Client: The target is a DUF6504 domain-containing protein from Chloroflexota, possibly just one domain: MSKLFKEAKRLEVEEGVQHEPAALLYRGRREGVGETLKQWRVVQGWWRRPVEREYFQVRTESGTVCDLYRNLLTGVWYLQRIYD

The starting antibody Fv is: VH: DVQLQESGPSLVKPSQTLSLTCSVTGDSKNMYLMSWIRKFPGNRLEYMGYVILDASNIYNPSLKSRISITRDTSKNQYYLDLNSVTTEDTATYYCANGVYGYWGQGTLVTVSA VL: DIVLTQSPATLSVTPGNSVSLSCRASQSVDDLVHWYQQKSHESPRLLIKAASTRMSGIPSRFSGSGSGTDFTLSINSVETEDFGMYFCQQGFTYPYTFGGGTKLEIK

Predicted complex (target, then binder):
Amino acid sequence: MSKLFKEAKRLEVEEGVQHEPAALLYRGRREGVGETLKQWRVVQGWWRRPVEREYFQVRTESGTVCDLYRNLLTGVWYLQRIYD
Amino acid sequence: DVQLQESGPSLVKPSQTLSLTCSVTGDSKNMYLMSWIRKFPGNRLEYMGYVILDASNIYNPSLKSRISITRDTSKNQYYLDLNSVTTEDTATYYCANGVYGYWGQGTLVTVSA
Amino acid sequence: DIVLTQSPATLSVTPGNSVSLSCRASQSVDDLVHWYQQKSHESPRLLIKAASTRMSGIPSRFSGSGSGTDFTLSINSVETEDFGMYFCQQGFTYPYTFGGGTKLEIK
Repeated sequence: MSKLFKEAKRLEVEEGVQHEPAALLYRGRREGVGETLKQWRVVQGWWRRPVEREYFQVRTESGTVCDLYRNLLTGVWYLQRIYD
Repeated sequence: DVQLQESGPSLVKPSQTLSLTCSVTGDSKNMYLMSWIRKFPGNRLEYMGYVILDASNIYNPSLKSRISITRDTSKNQYYLDLNSVTTEDTATYYCANGVYGYWGQGTLVTVSA
Repeated sequence: DIVLTQSPATLSVTPGNSVSLSCRASQSVDDLVHWYQQKSHESPRLLIKAASTRMSGIPSRFSGSGSGTDFTLSINSVETEDFGMYFCQQGFTYPYTFGGGTKLEIK
């Protein structure tokens, strides 16, 4: 079972040396990323609404799996989905 | 730290191509985005376009037929070419990275016969 | 193109007082408004990205808020080094656009 947010929530992410997600700050706690399960990029060709995002499905060190993305134009991270 | 520095001619004649270089120094290996922005006399700013990752780019439609933004990763350099300039292209030109908030010093380019 | 209207055009303030700068977009830009400071003879400096994310090294007296069409940059207890131009920029609909600026000056 998973929770998909209708609007992706702003998320603080600590980046590693390759700008990968290394830890998440969620619900007032820091969660280390144990493993990146999937990584992909979405680039839309709409000239008025360019969408440049890098998505990560990660497993945290506590075992939680979630989908997050980074807006590549701003560097701001968002939490899109949590898996149970 | 990362530093950005624009270089190129300060005077260009109408109808010529304006070519600028943005040189990146410091810890720049993961800098994946570079934008070009210009400031006209009178404090009006215009976003010209960007290049991201493996040379995907997007340009302001008002400049589309005249502009090229490219990169050379081996030199840590980014380039702006603006063809067929007129006196209305006189501006201070900046390279910038909005992810980390770095901006170059800017370079004034005057287009004059 | 999305028009960003900044008000007031000029804001005179005595150091120590607090101010708010307004940026209004002609249509929704979600939270993708960024705030820049530009002092005389300097390059723009990114203060706030995505409406409310303060950049590293920016004093805590700066804060941003808003979403949709109405955005605010707040400066609590203005200091003498804060005087200069302030611009907002939207990053939602291309071409990205800037506001006309607010000049913050000493009263």

Which surface are we considering?

Consultant: One of strands and loops, mixing charged residues such as Arg10, Glu15 and Arg41 with hydrophobic Val43, Leu72 and Leu73. Antibody residues carry HC or LC for heavy or light chain, unprefixed residues are the target's, and numbering is sequential along each chain. All structures and binding outcomes here are computed, not measured.

Client: What does HC Leu33Ile + HC Val99Ala + LC Asp31Glu do?

Consultant: These lie in the binding loops CDR-H1, H3 and L1, with unknown contacts because the start has no reliable placement. Predicted affinity is about the same. The variant cannot be placed either, and the start stays.

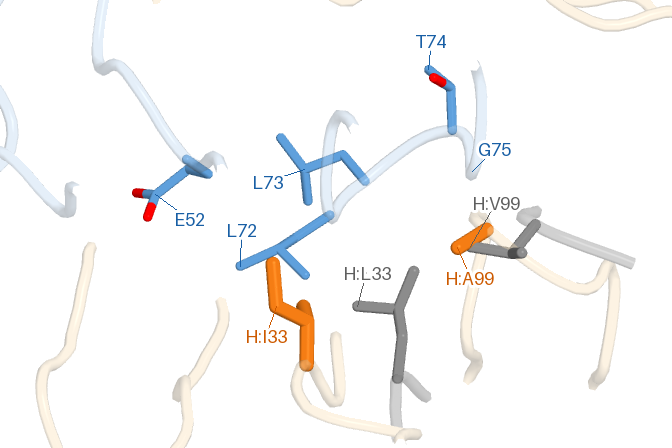
HC Val99Ala + HC Leu33Ile near Glu52 and Leu72 to Gly75, with old side chains gray, new ones orange and target residues blue. In every panel, a dashed line is a polar contact in that particular model; the text counts only contacts that most of the models share.

Client: And HC Ser56His + LC Phe92Tyr, in CDR-H2 and L3?

Consultant: This is predicted to bind more tightly and becomes the best design so far. A definite pose appears: HC His56 rests against Val43, while LC Tyr92 lies against Arg49 and hydrogen-bonds to it. Either substitution could be responsible.

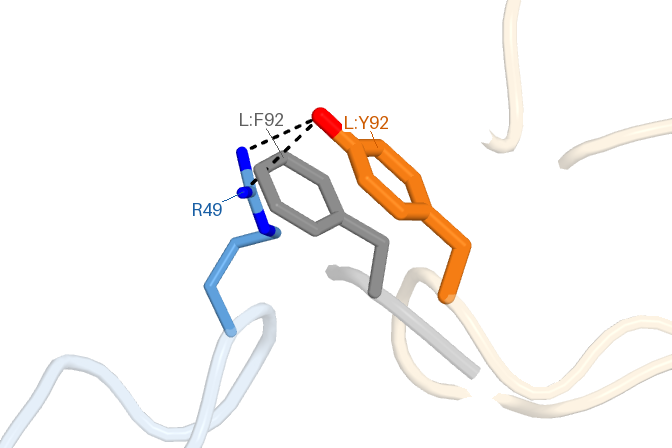
LC Phe92Tyr beside Arg49.

Client: What about HC Tyr50Ser + HC Tyr100Lys?

Consultant: HC Tyr50 contacts Leu73, and HC Tyr100 hydrogen-bonds to Glu15. Predicted affinity is lower, and the pose becomes uncertain. Removing two rings probably costs packing, even though lysine could in principle pair with glutamate.

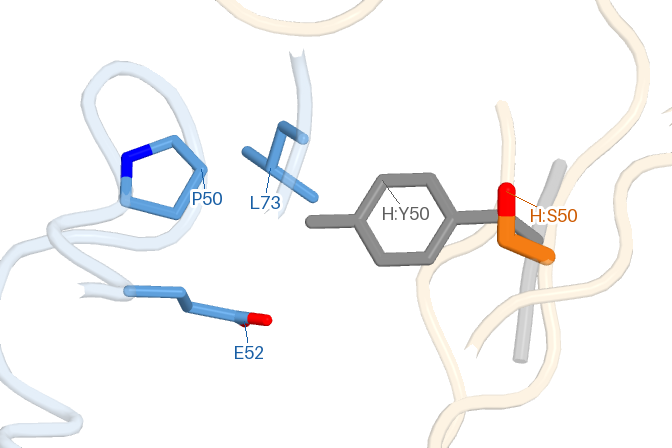
HC Tyr50Ser overlaid on the earlier pose, near Pro50, Glu52 and Leu73.

Client: HC Ile52Tyr + LC Lys49Thr?

Consultant: HC Ile52 sits against Glu52 and Leu72. LC Lys49, a framework residue, hydrogen-bonds to the Thr74 backbone and touches Val76. The variant is a far poorer predicted binder, with no clear placement. Tyrosine may be too bulky, or threonine too short.

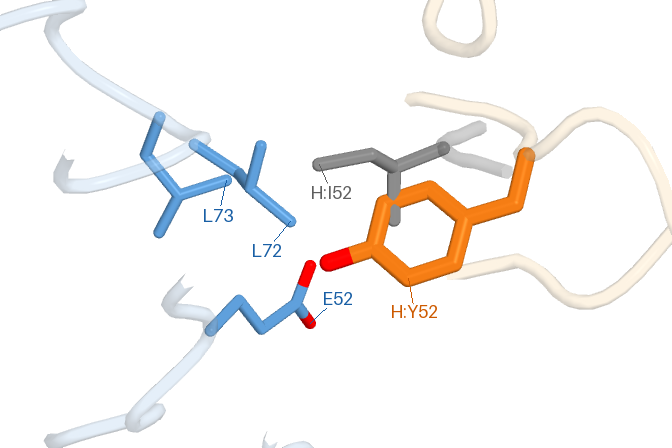
HC Ile52Tyr overlaid on the earlier pose, near Glu52, Leu72 and Leu73.

Client: How does HC Tyr32Leu + HC Tyr100Pro fare?

Consultant: These tyrosines contact Leu72 and Glu15, respectively. The result is expected to be a weaker binder, and its pose is unresolved. Leucine may fit less well, or proline may distort CDR-H3.

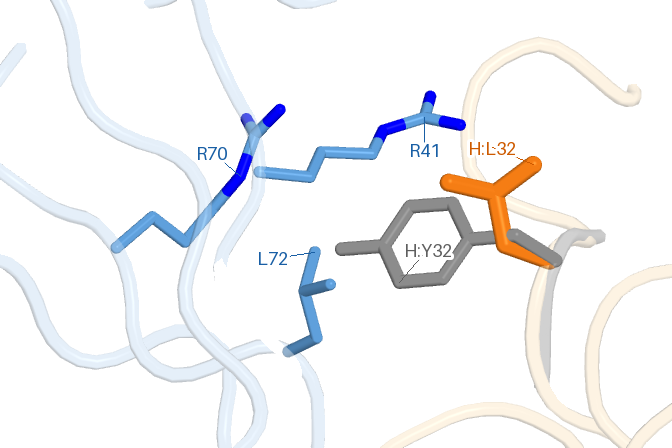
HC Tyr32Leu overlaid on the earlier pose, near Arg41, Arg70 and Leu72.

Client: And the round with HC Tyr50Asn + LC Tyr96Met?

Consultant: HC Tyr50 leans on Leu73, while LC Tyr96 only grazes Pro50 and Leu73. This is predicted to bind more weakly, without a dependable pose. Both variants lacking HC Tyr50 fall back, suggesting its ring matters, though neither isolates it.

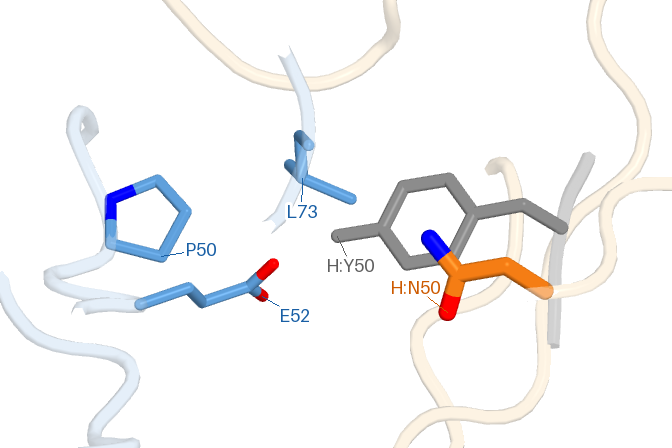
HC Tyr50Asn near Pro50, Glu52 and Leu73.

Client: HC Leu53Arg + LC Tyr96Lys?

Consultant: HC Leu53 lies against Arg41 and Leu72, and LC Tyr96 has those same glancing contacts. Predicted affinity is lower, and placement is uncertain. Repulsion from Arg41 is plausible, as is the cost of putting charge beside target leucines.

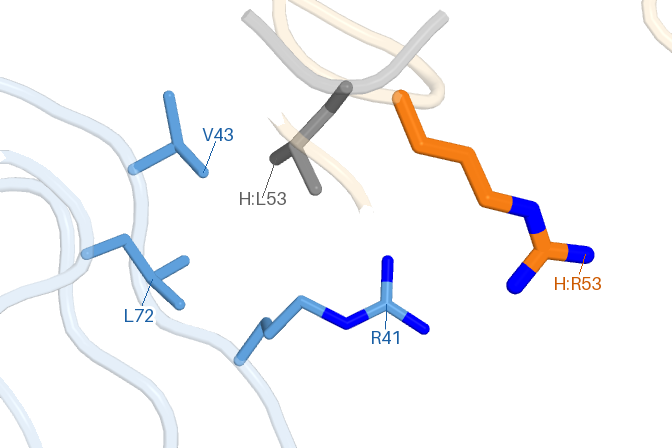
HC Leu53Arg near Arg41, Val43 and Leu72.

Client: What of HC Leu53Tyr + HC Tyr100Leu + LC Tyr92Ala?

Consultant: This replaces that same leucine and the hydrogen-bond partners of Glu15 and Arg49. Predicted affinity hardly moves, so the best design so far stays. HC Tyr53 still meets Arg41, HC Leu100 has no lasting contact, and LC Ala92 brushes Arg48 and Arg49. New links may compensate: LC Asp30 forms a salt bridge with Arg49, HC Asn30 hydrogen-bonds to His19, and LC Asp31 to Tyr78.

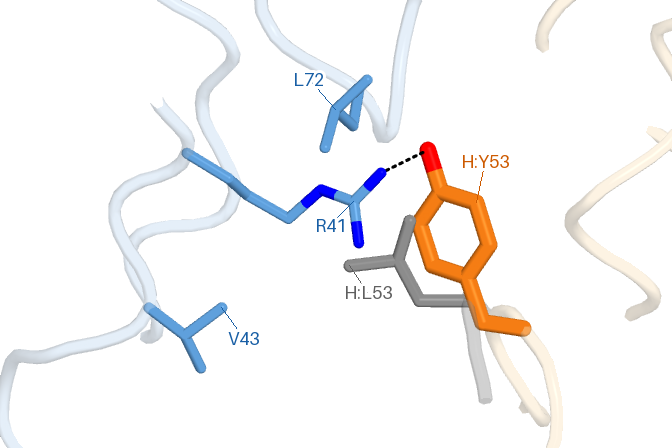
HC Leu53Tyr near Arg41, Val43 and Leu72.

Client: HC Ile52Glu + HC Val99Leu?

Consultant: HC Ile52 contacts Glu52 and Leu72, and HC Val99 contacts Thr74 and Gly75. The variant is expected to be a much weaker binder and has no trustworthy pose. The new glutamate may repel the target's Glu52, and leucine may crowd the target loop.

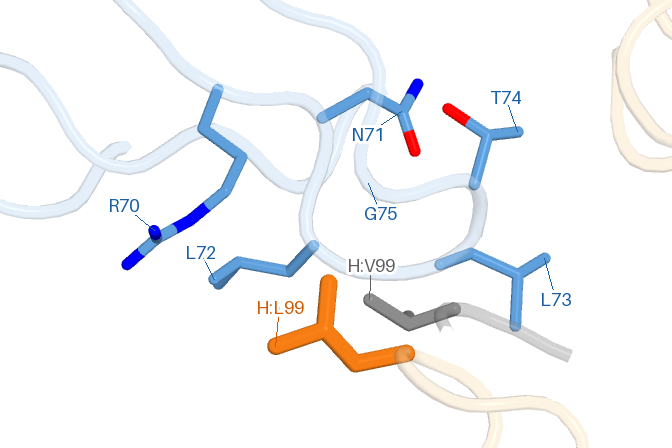
HC Val99Leu beside Arg70 to Gly75.

Client: How about HC Ile58Arg + LC Asp31Glu + LC Ser52Tyr?

Consultant: HC Ile58 touches Pro50, LC Asp31 forms a salt bridge with Arg10, and LC Ser52 scarcely reaches that arginine. Predicted affinity is far higher, making this the best design so far. HC Arg58 and LC Glu31 keep their predecessors' contacts, while LC Tyr52 lies against Arg10 and hydrogen-bonds to it. HC Asn30 also gains a hydrogen bond to His19, and HC Tyr32 one to the Leu72 backbone. Flanking Arg10 with an acid and a ring plausibly helps, but no single substitution can take the credit.

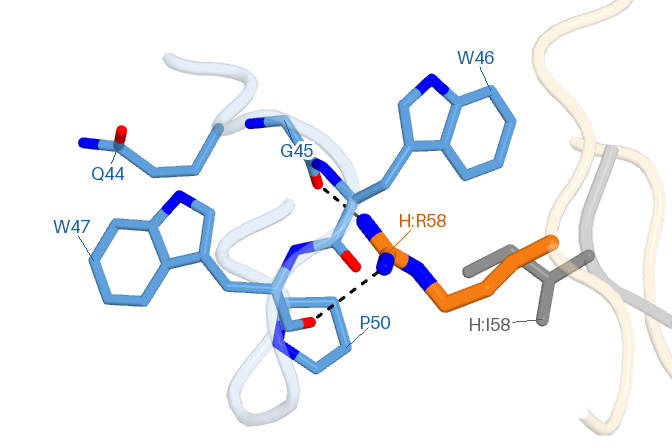
HC Ile58Arg near Gln44 to Trp47 and Pro50.

Client: HC Asn57Ser + LC Tyr92Phe?

Consultant: HC Asn57 has no consistent contact, and LC Tyr92 holds Arg49 by packing and a hydrogen bond. This is an about equal predicted binder and is not kept. HC Ser57 stays unengaged, LC Phe92 keeps only the packing, and HC Val99 gains contact with Gly75. The hydroxyl seems dispensable here.

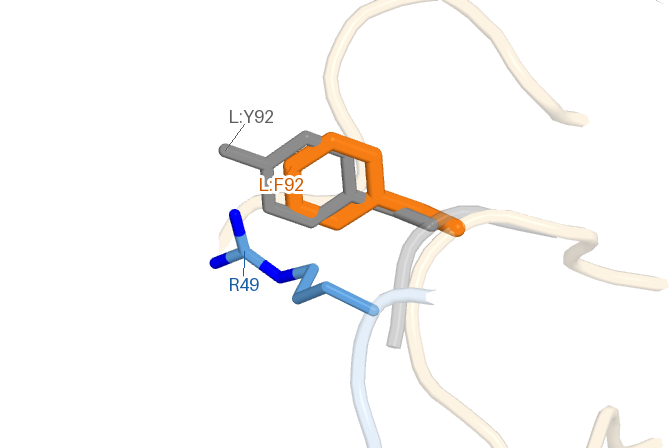
LC Tyr92Phe beside Arg49.

Client: And HC Arg58Trp + LC Tyr52Trp?

Consultant: The old residues engage Pro50 and Arg10, respectively. The variant is predicted to bind more weakly. HC Trp58 loses steady contact, and LC Trp52 touches Arg10 without a hydrogen bond. LC Thr93 trades packing on Arg48 for a bond to its backbone, and LC Tyr94 reaches Pro50, but these shifts apparently fail to compensate.

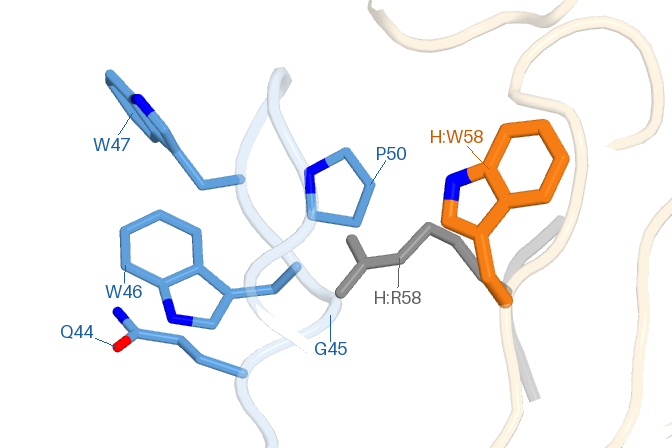
HC Arg58Trp near Gln44 to Trp47 and Pro50.

Client: What happens with HC Val99Ala + LC Gly91Leu?

Consultant: HC Val99 now rests on Leu73 and Thr74, while LC Gly91 makes no stable contact. This is a better predicted binder and becomes the best design so far. HC Ala99 forms a backbone-to-backbone hydrogen bond with Leu73, and LC Leu91 covers Leu73 and Thr74. Alanine may let the target loop approach while leucine fills a gap, though their effects are not separated. CDR-H1 contacts shift too: HC Asp27 gains Gln18, HC Asn30 swaps His19 for Gln39, and HC Tyr32 loses its bond to Leu72.

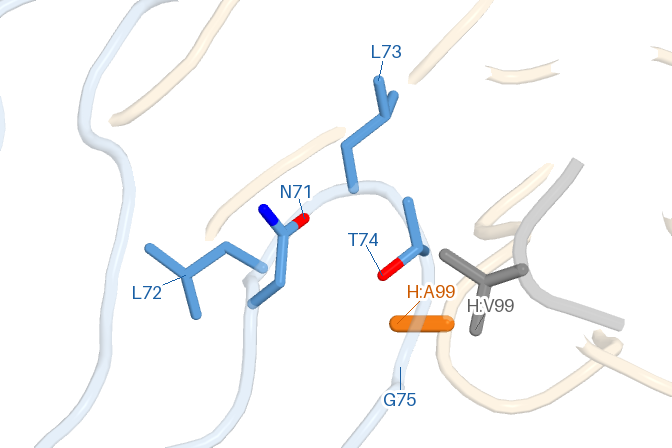
HC Val99Ala beside Asn71 to Gly75.

Client: HC Leu53Ser + LC Ala50Phe + LC Tyr92Ala?

Consultant: HC Leu53 contacts Arg41 and Val43, the LC Ala50 backbone hydrogen-bonds to Arg10, and LC Tyr92 lies along Arg49. Predicted affinity is far lower. HC Ser53 trades packing for a hydrogen bond to Arg41, LC Phe50 meets Arg10 and Val76, and LC Ala92 disengages. HC Tyr32 also loses hydrogen bonds to Arg41 and Glu54. Since LC Tyr92Ala is tolerated in an earlier combination, the small serine or bulky phenylalanine seems the likelier cause.

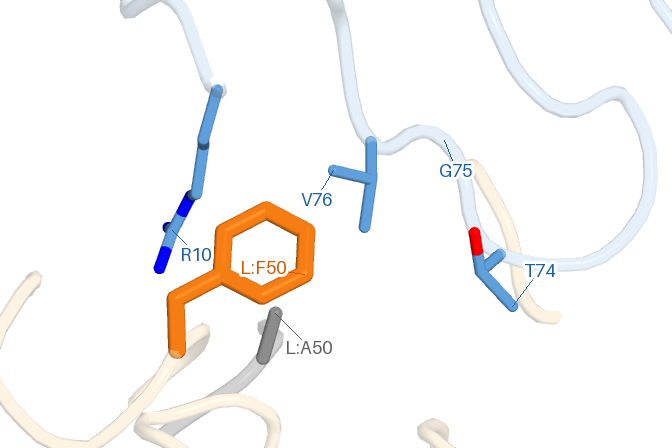
LC Ala50Phe near Arg10 and Thr74 to Val76.

Client: What about HC Ser35Gly + LC Tyr52Asn?

Consultant: HC Ser35 just brushes Leu73, and LC Tyr52 both covers and hydrogen-bonds to Arg10. This is a poorer predicted binder. HC Gly35 has no steady contact, and LC Asn52 keeps only the hydrogen bond, suggesting the ring matters. HC Leu53 also loses Arg41, and LC Thr53 loses Glu12.

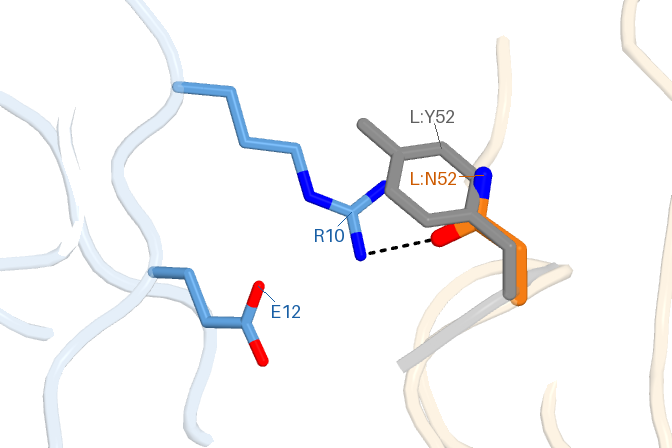
LC Tyr52Asn near Arg10 and Glu12.

Client: And LC Lys49Arg + LC Thr53Pro?

Consultant: LC Lys49 forms a salt bridge with Glu15 and bonds to the Gly75 backbone, while LC Thr53 hydrogen-bonds to Arg10 and Glu12. The variant is expected to be a weaker binder. Arginine preserves lysine's contacts, but proline loses both of threonine's bonds, making it the likelier culprit. LC Tyr52's bond to Arg10 disappears too, along with some packing against Leu73 and Thr74.

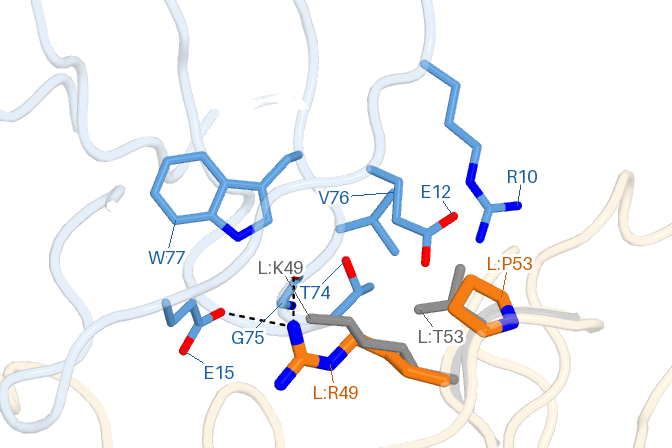
LC Lys49Arg + LC Thr53Pro near Arg10, Glu12, Glu15 and Gly75.

Client: Which design is best overall?

Consultant: The one carrying HC Ser56His + HC Ile58Arg + HC Val99Ala + LC Asp31Glu + LC Ser52Tyr + LC Gly91Leu + LC Phe92Tyr. It is predicted to bind far more tightly than the start, with moderate confidence in its interface.

Its sequence is: VH: DVQLQESGPSLVKPSQTLSLTCSVTGDSKNMYLMSWIRKFPGNRLEYMGYVILDAHNRYNPSLKSRISITRDTSKNQYYLDLNSVTTEDTATYYCANGAYGYWGQGTLVTVSA VL: DIVLTQSPATLSVTPGNSVSLSCRASQSVDELVHWYQQKSHESPRLLIKAAYTRMSGIPSRFSGSGSGTDFTLSINSVETEDFGMYFCQQLYTYPYTFGGGTKLEIK

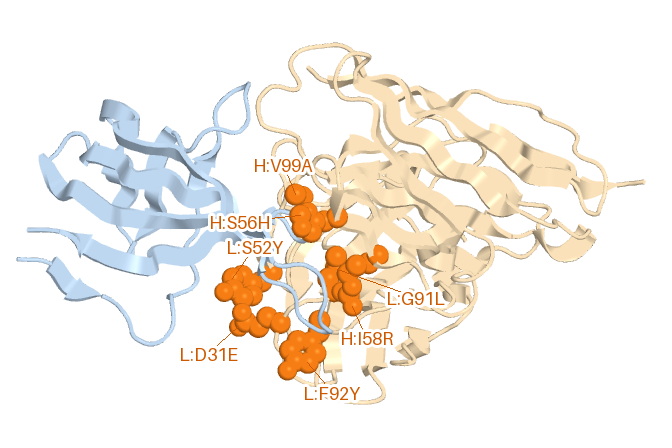
The whole final complex, with the target pale blue, the binder pale orange and side chains that differ from the start as orange spheres.

Client: So what does this target want from a binder?

Consultant: The substitutions come in groups, so preferences at single positions are inferences. Around Leu72 to Gly75, the predictions favor hydrophobic cover from HC Leu33, HC Ile52, LC Leu91 and LC Tyr96, with small HC Ala99 bonding to the backbone. At Arg10 they favor an acid, a phenol ring and a small hydroxyl side chain: LC Glu31, LC Tyr52 and LC Thr53. Positively charged LC Lys49 complements Glu15.

Along Arg41, Val43, Glu52 and Glu54, they favor hydrogen-bonding rings at HC Tyr32 and HC Tyr50, with packing from HC Leu53 and HC His56. HC Arg58 and an aromatic at LC position 92 cover the loop from Trp47 to Pro50.

They disfavor combinations that put charge at HC positions 52 or 53, add bulk at HC position 52 or LC position 50, replace HC Tyr50 or LC Tyr52, or introduce proline at HC position 100 or LC position 53.